Mutations in a minibinder designed against nitroreductase

The target is a nitroreductase with the sequence: MSGRSSGPPRVIVKATEPVARALAGRRWFPLWAVIHHRGRRSGTAYATPVALVPTVNPHEIVIGLPWGVQTNWAHNVIAAGGATLRWKGRDQPVVAPRIVEAAEAATLARPAFRPIVRRMPAAIVLERA

The starting binder has the sequence: SSSVRRGLLRLFIAEFDEFKRIVAELEREAEEQGETEEQRERREAILQALMSHFYRLYFLLVA

Predicted structure:
Amino acid sequence: MSGRSSGPPRVIVKATEPVARALAGRRWFPLWAVIHHRGRRSGTAYATPVALVPTVNPHEIVIGLPWGVQTNWAHNVIAAGGATLRWKGRDQPVVAPRIVEAAEAATLARPAFRPIVRRMPAAIVLERA
Amino acid sequence: SSSVRRGLLRLFIAEFDEFKRIVAELEREAEEQGETEEQRERREAILQALMSHFYRLYFLLVA
Repeated sequence: MSGRSSGPPRVIVKATEPVARALAGRRWFPLWAVIHHRGRRSGTAYATPVALVPTVNPHEIVIGLPWGVQTNWAHNVIAAGGATLRWKGRDQPVVAPRIVEAAEAATLARPAFRPIVRRMPAAIVLERA
Repeated sequence: SSSVRRGLLRLFIAEFDEFKRIVAELEREAEEQGETEEQRERREAILQALMSHFYRLYFLLVA
């Protein structure tokens, strides 16, 4: 049997690229931010657009992880012990990064948002410095 | 109306679950093909932006 795995995932990525670029231009929307991190081995700087989960504690930052605990940019942040979050036109230092399961992340979210947070593969939690 | 909003939320959650499945398949394919660091970061940035779009739409529906 052929081991080809060229199905819907590649088509979905191609179809969503224009939408992702359009959304990047709306990073001034209140829940939209950019997290800056560096490759653990290369030191190369990267910037990843993210959405912030509305939280009960305003000093906690919660971001969903599409690859779950394997999300590489999140591990770059863990290795550095923090990151800079570009949010509302300002650079906000964030510290104490930890990757958590969806259930724990949901407890940090404001109640109305818990259903979607519980369905995230995982999340990274940080604190405003 | 609240009935329409609840129906849209159920549909959104179903689409979000399918999105998670697709992301898992993309990860498996990327590991098989041996991505460079730059390729992986670019792929992750695109998918993170798309996931952020899903969060934003959900947040607007519940706000």

All structures and outcomes here come from computational prediction, and none has been tested experimentally.

The first variant applies E37Q, M51L and Y58S to the starting binder, which is the initial reference. Binder E37 hydrogen-bonds to target S42 and Y46, M51 lies against target G64, L65 and P66, and Y58 against target F113 and I116. Put simply, these mutations are predicted to make the binder stick much less tightly. No reliable pose emerges. Losing a charge or an aromatic ring could be responsible, but the effects cannot be separated.

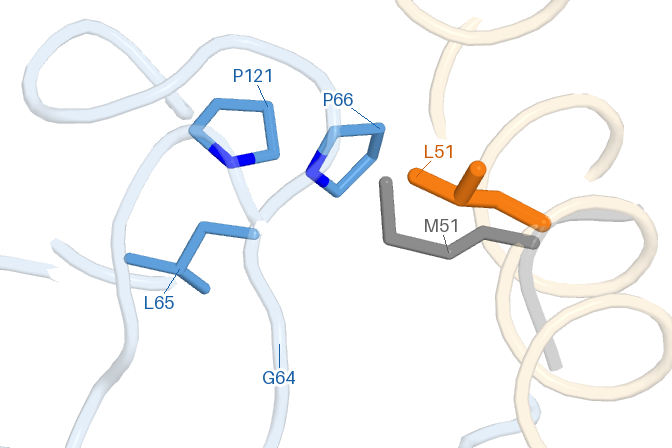
M51L near target G64, L65 and P66, with the old side chain gray, the new one orange and target residues blue. These views use one predicted model apiece and draw its polar contacts as dashes; only those that persist from model to model count as bonds in the text.

The next variant combines K20E, V23W and Q48L. Binder K20 hydrogen-bonds to the backbone of target R119, V23 touches target P66 and W67, and Q48 hydrogen-bonds to target W73 and the G64 backbone. Carrying these mutations, the binder is probably far weaker than the reference. Its placement is uncertain. Neither glutamate nor leucine can donate the side-chain hydrogen bonds of the residue it replaces, and tryptophan may be too large.

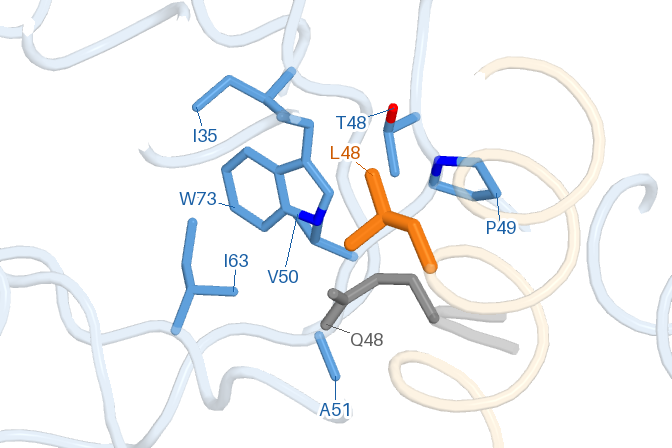
Q48L with target T48, V50 and W73.

A24M and L47M alter a binder alanine with no steady contact and a leucine resting on target W67. They leave the predicted hold on the target about as it was. Both methionines touch W67, while binder A45 gains target T48 and M51 loses target L65. The extra nonpolar contact seems to bring no net benefit, and the reference stays.

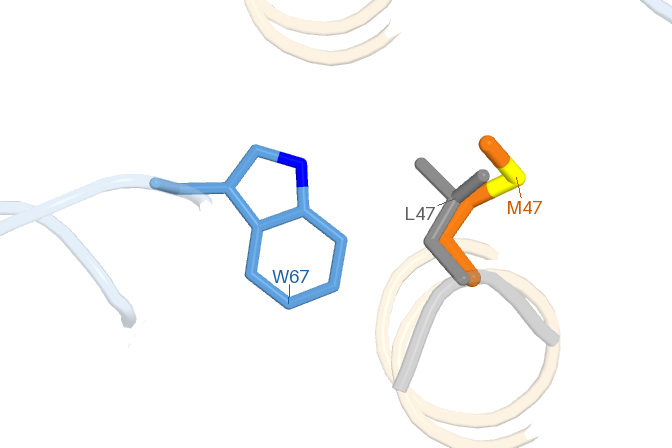
L47M beside target W67.

L26A, R43F and Y58K change binder residues that touch, respectively, target P9, W67, and the pair F113 and I116. In short, the variant is expected to stick much less tightly, and it has no dependable pose. A charged lysine is a plausible misfit on the nonpolar F113 and I116 surface, although the other mutations may contribute.

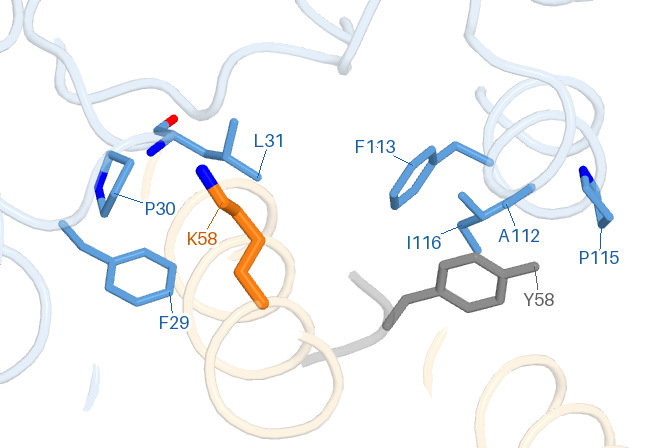
Y58K near target F113 and I116.

Q48V is paired with Y55F. Besides its hydrogen bonds, binder Q48 contacts target T48, V50 and P66, while Y55 lies against target A51, I116 and M120. With this pair, the binder is probably much weaker than the reference. The model cannot place it with confidence. As with Q48L, the glutamine amide is gone, which suggests a shared cause without proving one.

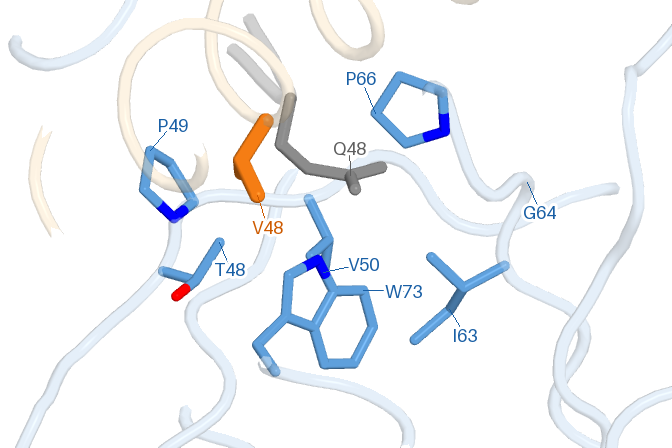
Q48V among target T48, V50, G64 and W73.

E32W and E44R follow. Binder E32 has no steady contact, whereas E44 sits against target W67 and T71 and hydrogen-bonds to the backbone of N72 and W73. The mutations leave the predicted hold far looser, with no trustworthy pose. E44R is the likelier cause, since arginine cannot replace a carboxylate as an acceptor for backbone NH groups.

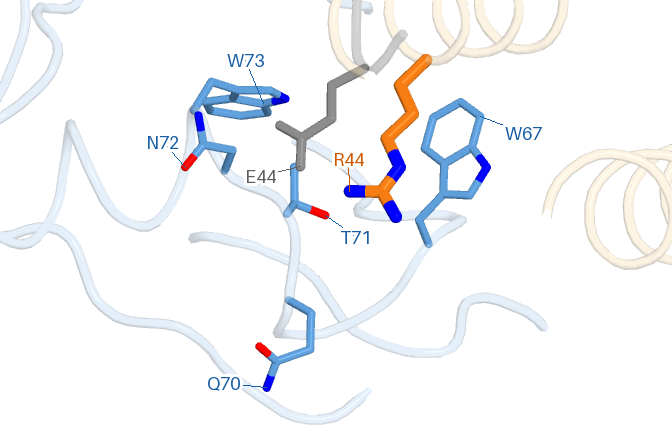
E44R with target W67, T71, N72 and W73.

A49G and R56H both lie in the binder's second helix, where A49 grazes target L23, W32 and P49, and R56 rests on target F29. Put simply, the pair is predicted to make the binder stick more tightly, and this variant becomes the reference. G49 only brushes P49, H56 lies against target W32, and binder M51 loses target G64 and L65. The compact histidine ring may suit this aromatic patch better than arginine, though neither mutation is isolated.

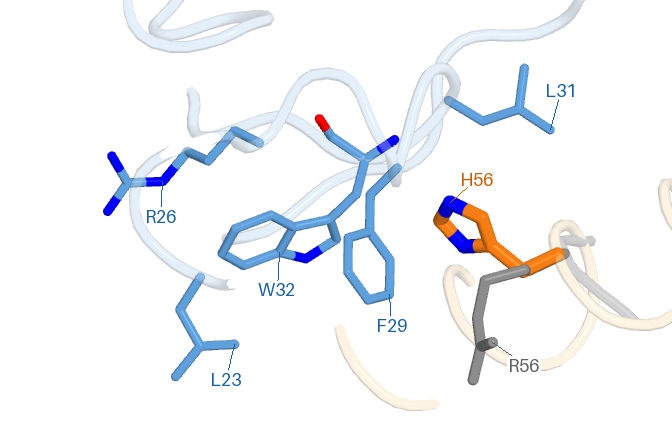
R56H near target F29, L31 and W32.

E37R alone replaces the binder glutamate that hydrogen-bonds to target S42 and Y46. Carrying it, the binder is probably far weaker than the reference, and no pose is well supported. The carboxylate likely accepts hydrogen bonds from the two hydroxyls, whereas arginine cannot and brings positive charge close to target R40.

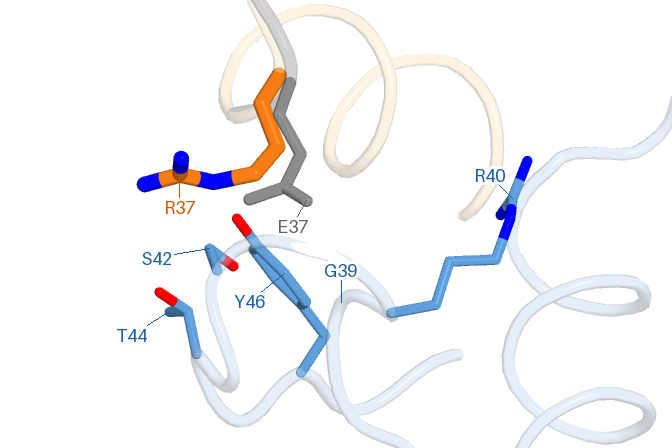
E37R with target R40, S42 and Y46.

E44Y, also alone, replaces the binder glutamate bonded to the backbone of target N72 and W73. It leaves the computed hold much looser, and the binder's position is unresolved. A bulky, neutral ring presumably cannot reproduce the carboxylate's fit against that backbone.

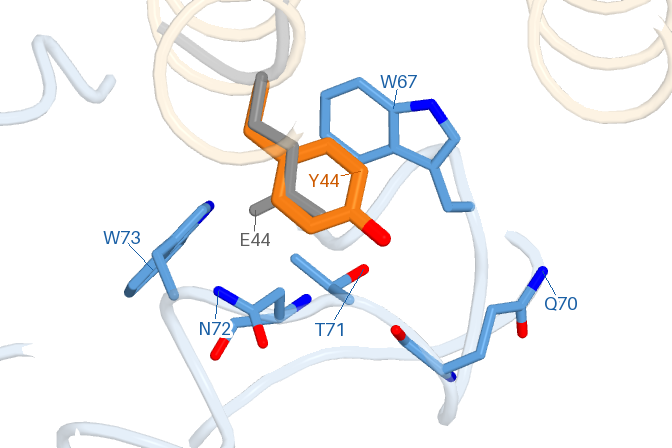
E44Y beside target T71, N72 and W73.

Q48V returns alongside M51W. Binder Q48 still bonds to target G64 and W73, and M51 now touches target P66 and M120. In brief, the variant is predicted to stick far less tightly, without a credible pose. Tryptophan may crowd the interface, but the missing amide is again the feature common to the position 48 variants.

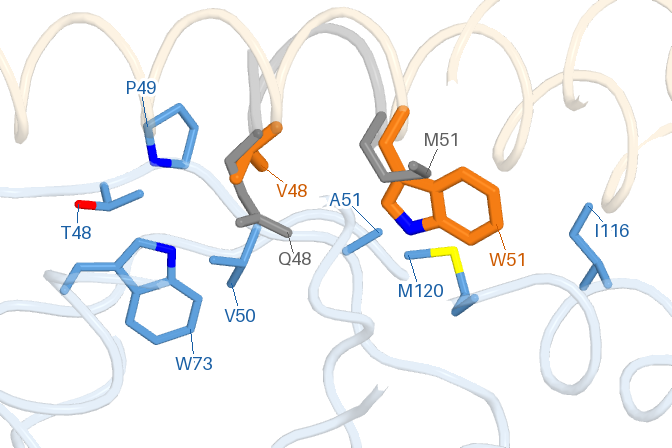
Q48V and M51W with target V50, W73 and M120.

K20R, G49A and S52A come together. Binder K20 bonds to the backbone of target R119, G49 skims target P49, and S52 touches target W32 and V50 and bonds to the A51 backbone. With these mutations, the binder is probably stronger than the reference, which it replaces. R20 keeps the backbone bond, the restored A49 rests on P49, and A52 touches W32 and A51 without a hydrogen bond. Alanine favors helices more than glycine or serine does, which may help, but no single mutation can be credited.

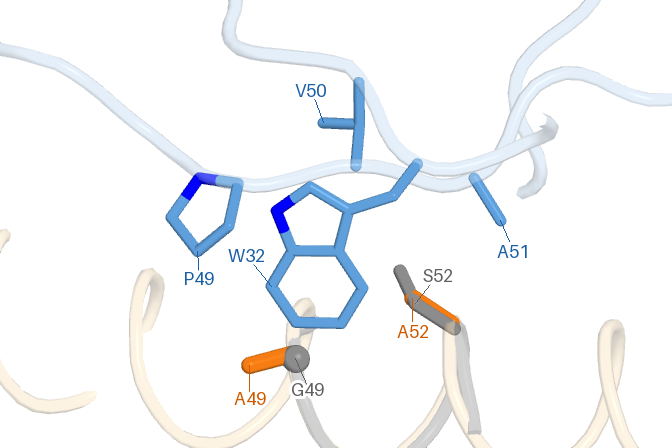
S52A and G49A with target W32, P49, V50 and A51.

L50P and Y58R are next. Binder L50 touches target V13 and T16, and Y58 lies on target F113 and I116 while bonding to the A112 backbone. The pair leaves the expected hold far looser, and no convincing pose is found. Proline probably disrupts the second helix, and arginine puts a charge on a nonpolar surface, so either could suffice.

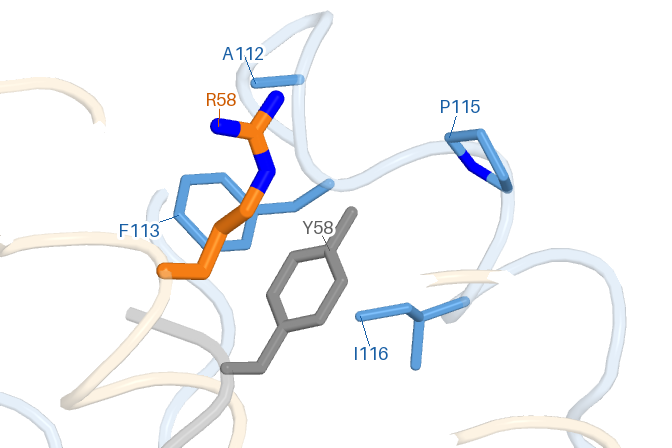
Y58R near target A112, F113 and I116.

I22W and E37W replace a binder isoleucine touching target I12 and the glutamate bonded to target S42 and Y46. Put simply, they are predicted to make the binder stick less tightly. W22 reaches target G7 and P8, and W37 lies against target R41 and N72. The glutamate's hydrogen bonds disappear, as do the bond from binder Q48 to target W73 and the contact of binder L26 with target P9. The new packing apparently does not compensate.

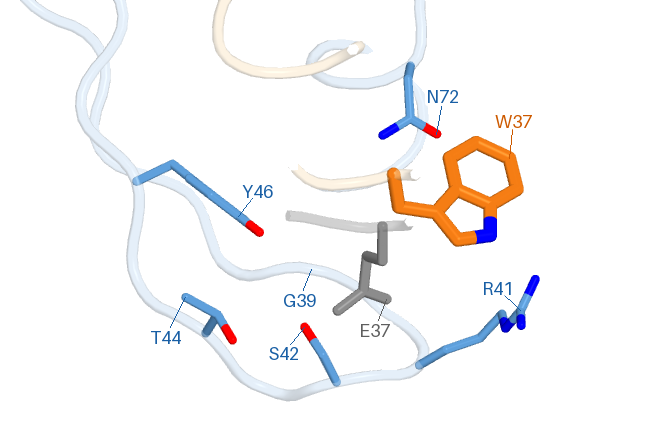
E37W with target R41, S42, Y46 and N72.

I13F changes a residue in the binder's first helix that touches only target R119. Carrying it, the binder is probably stronger than the reference, and the mutation is retained. F13 contacts target P115 and I116 as well as R119, although binder L26 loses target P9. The broader ring likely covers nonpolar surface that isoleucine does not reach.

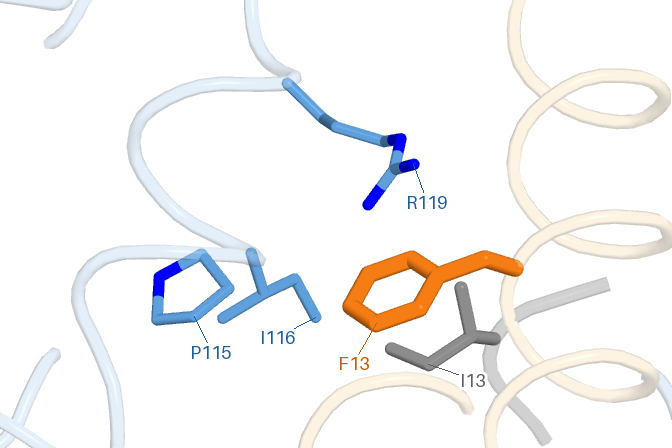
I13F against target P115, I116 and R119.

Y55K and F59L alter neighboring binder aromatics. Y55 touches target A51, V53, I116 and M120, and F59 touches target F29, L31 and F113. They leave the modelled hold much looser, with no reliable placement. Burying lysine among these nonpolar residues is probably costly, and leucine may cover less than phenylalanine.

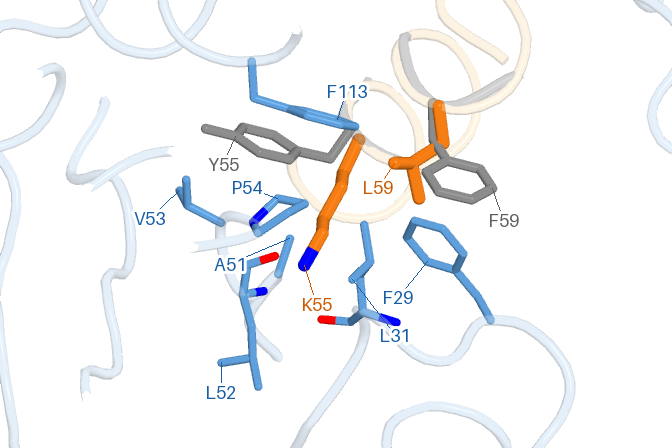
Y55K and F59L near target L31, V53 and F113.

F13L and L47F exchange residue types at two binder sites, F13 on target P115, I116 and R119, and L47 on target W67. In short, the variant is expected to stick less tightly. L13 loses P115, while F47 still touches only W67. This fits a preference for a ring at position 13, though L47F may share the responsibility.

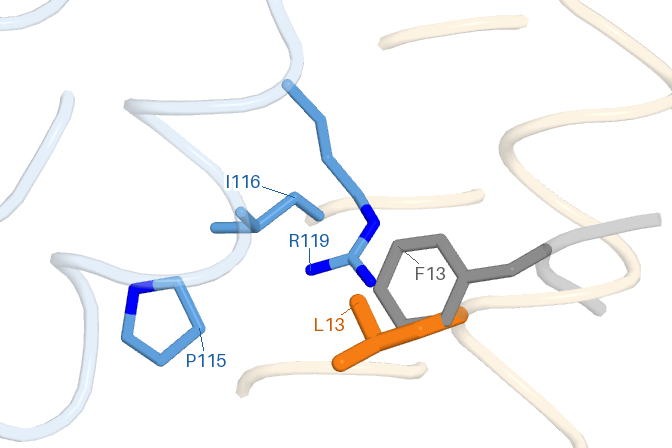
F13L with target P115, I116 and R119.

E41A is combined with Y55F. Binder E41 touches target Y46 and hydrogen-bonds to target N72 and N76, while Y55 contacts target A51, V53, I116 and M120. With both mutations, the binder is probably stronger than the reference and takes its place. A41 keeps only Y46. F55 trades M120 for target L31, P54 and F113, and binder H56 gains hydrogen bonds to the backbone of target L31 and W32. Removing the hydroxyl may let the ring settle into this nonpolar pocket, although E41A could also contribute. The result points to Q48V as the likelier problem in the earlier pairing with Y55F.

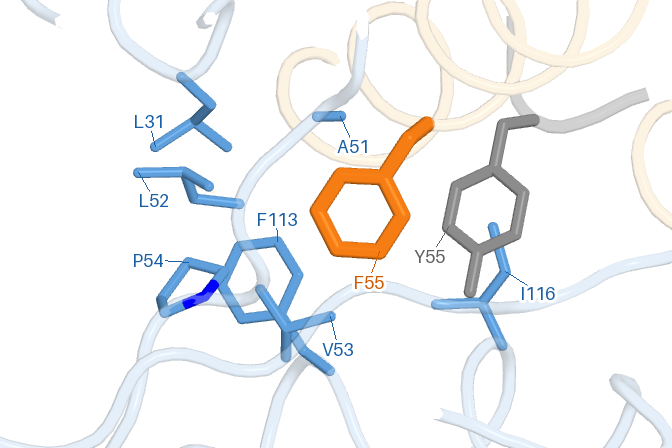
Y55F among target L31, V53, P54, F113 and I116.

E44I replaces the binder glutamate that contacts target W67 and T71 and bonds to the N72 and W73 backbone. It leaves the predicted hold far looser. I44 touches only W67. Contacts also shift elsewhere: despite a few gains along the second helix, binder F16, F19 and R20 lose target M120, P66 and P121, respectively. Together with the arginine and tyrosine variants, this suggests that the carboxylate anchors the binder.

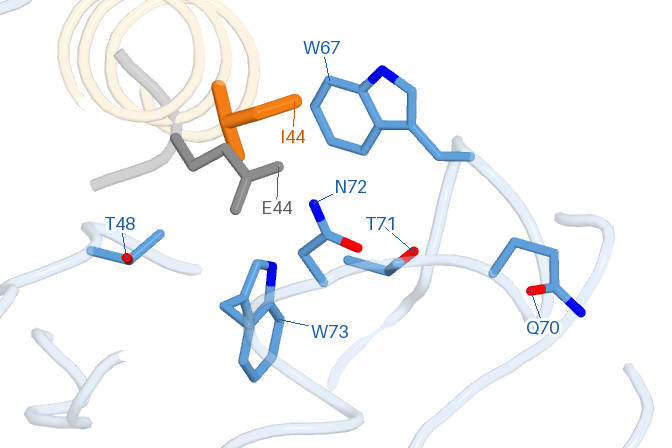
E44I with target W67, N72 and W73.

Q33F and L60F change two binder residues without steady target contacts. Put simply, the binder is predicted to stick about as before. F33 grazes target S6, F60 touches target F29, and binder A49 loses target W32. These peripheral rings seem to add little, and neither is retained.

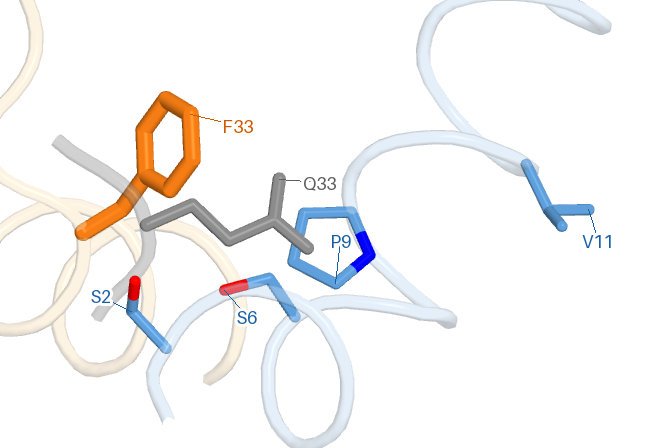
Q33F near target S6 and P9.

The best design overall is the variant that introduces E41A and Y55F. It differs from the start by I13F, K20R, E41A, S52A, Y55F and R56H, has a confidently modelled interface and is predicted to bind far more strongly.

Its sequence is: SSSVRRGLLRLFFAEFDEFRRIVAELEREAEEQGETEEQRARREAILQALMAHFFHLYFLLVA

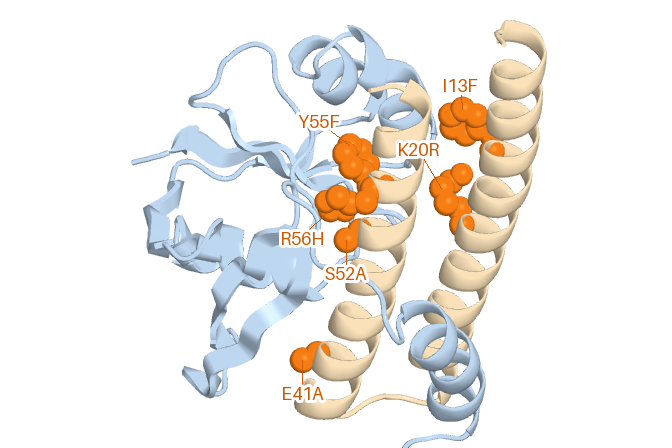
The final complex, with the target pale blue, the binder pale orange and side chains that differ from the start as orange spheres.

The predictions favor a binder that keeps its polar anchors on the second helix. These are glutamate at 44 for the backbone of target N72 and W73, glutamate at 37 for target S42 and Y46, and glutamine at 48 for target G64 and W73. Single mutations support the two glutamates, whereas the evidence for Q48 comes only from combinations.

They also favor aromatic side chains over the nonpolar surface running from target L31 and V53 to F113, P115 and I116. Binder F13 has the most direct support, with F55, Y58 and F59 completing the cover. The favored design also has histidine at 56 against target L31 and W32, alanines at 41, 49 and 52, and D17 and R20 engaging target R119 through a salt bridge and a backbone hydrogen bond.

The predictions argue against replacing the polar anchors with nonpolar or positively charged residues and, less directly, against charges at 55 or 58 and proline within the second helix. Added bulk at peripheral positions 24, 33 and 60 brings no predicted gain.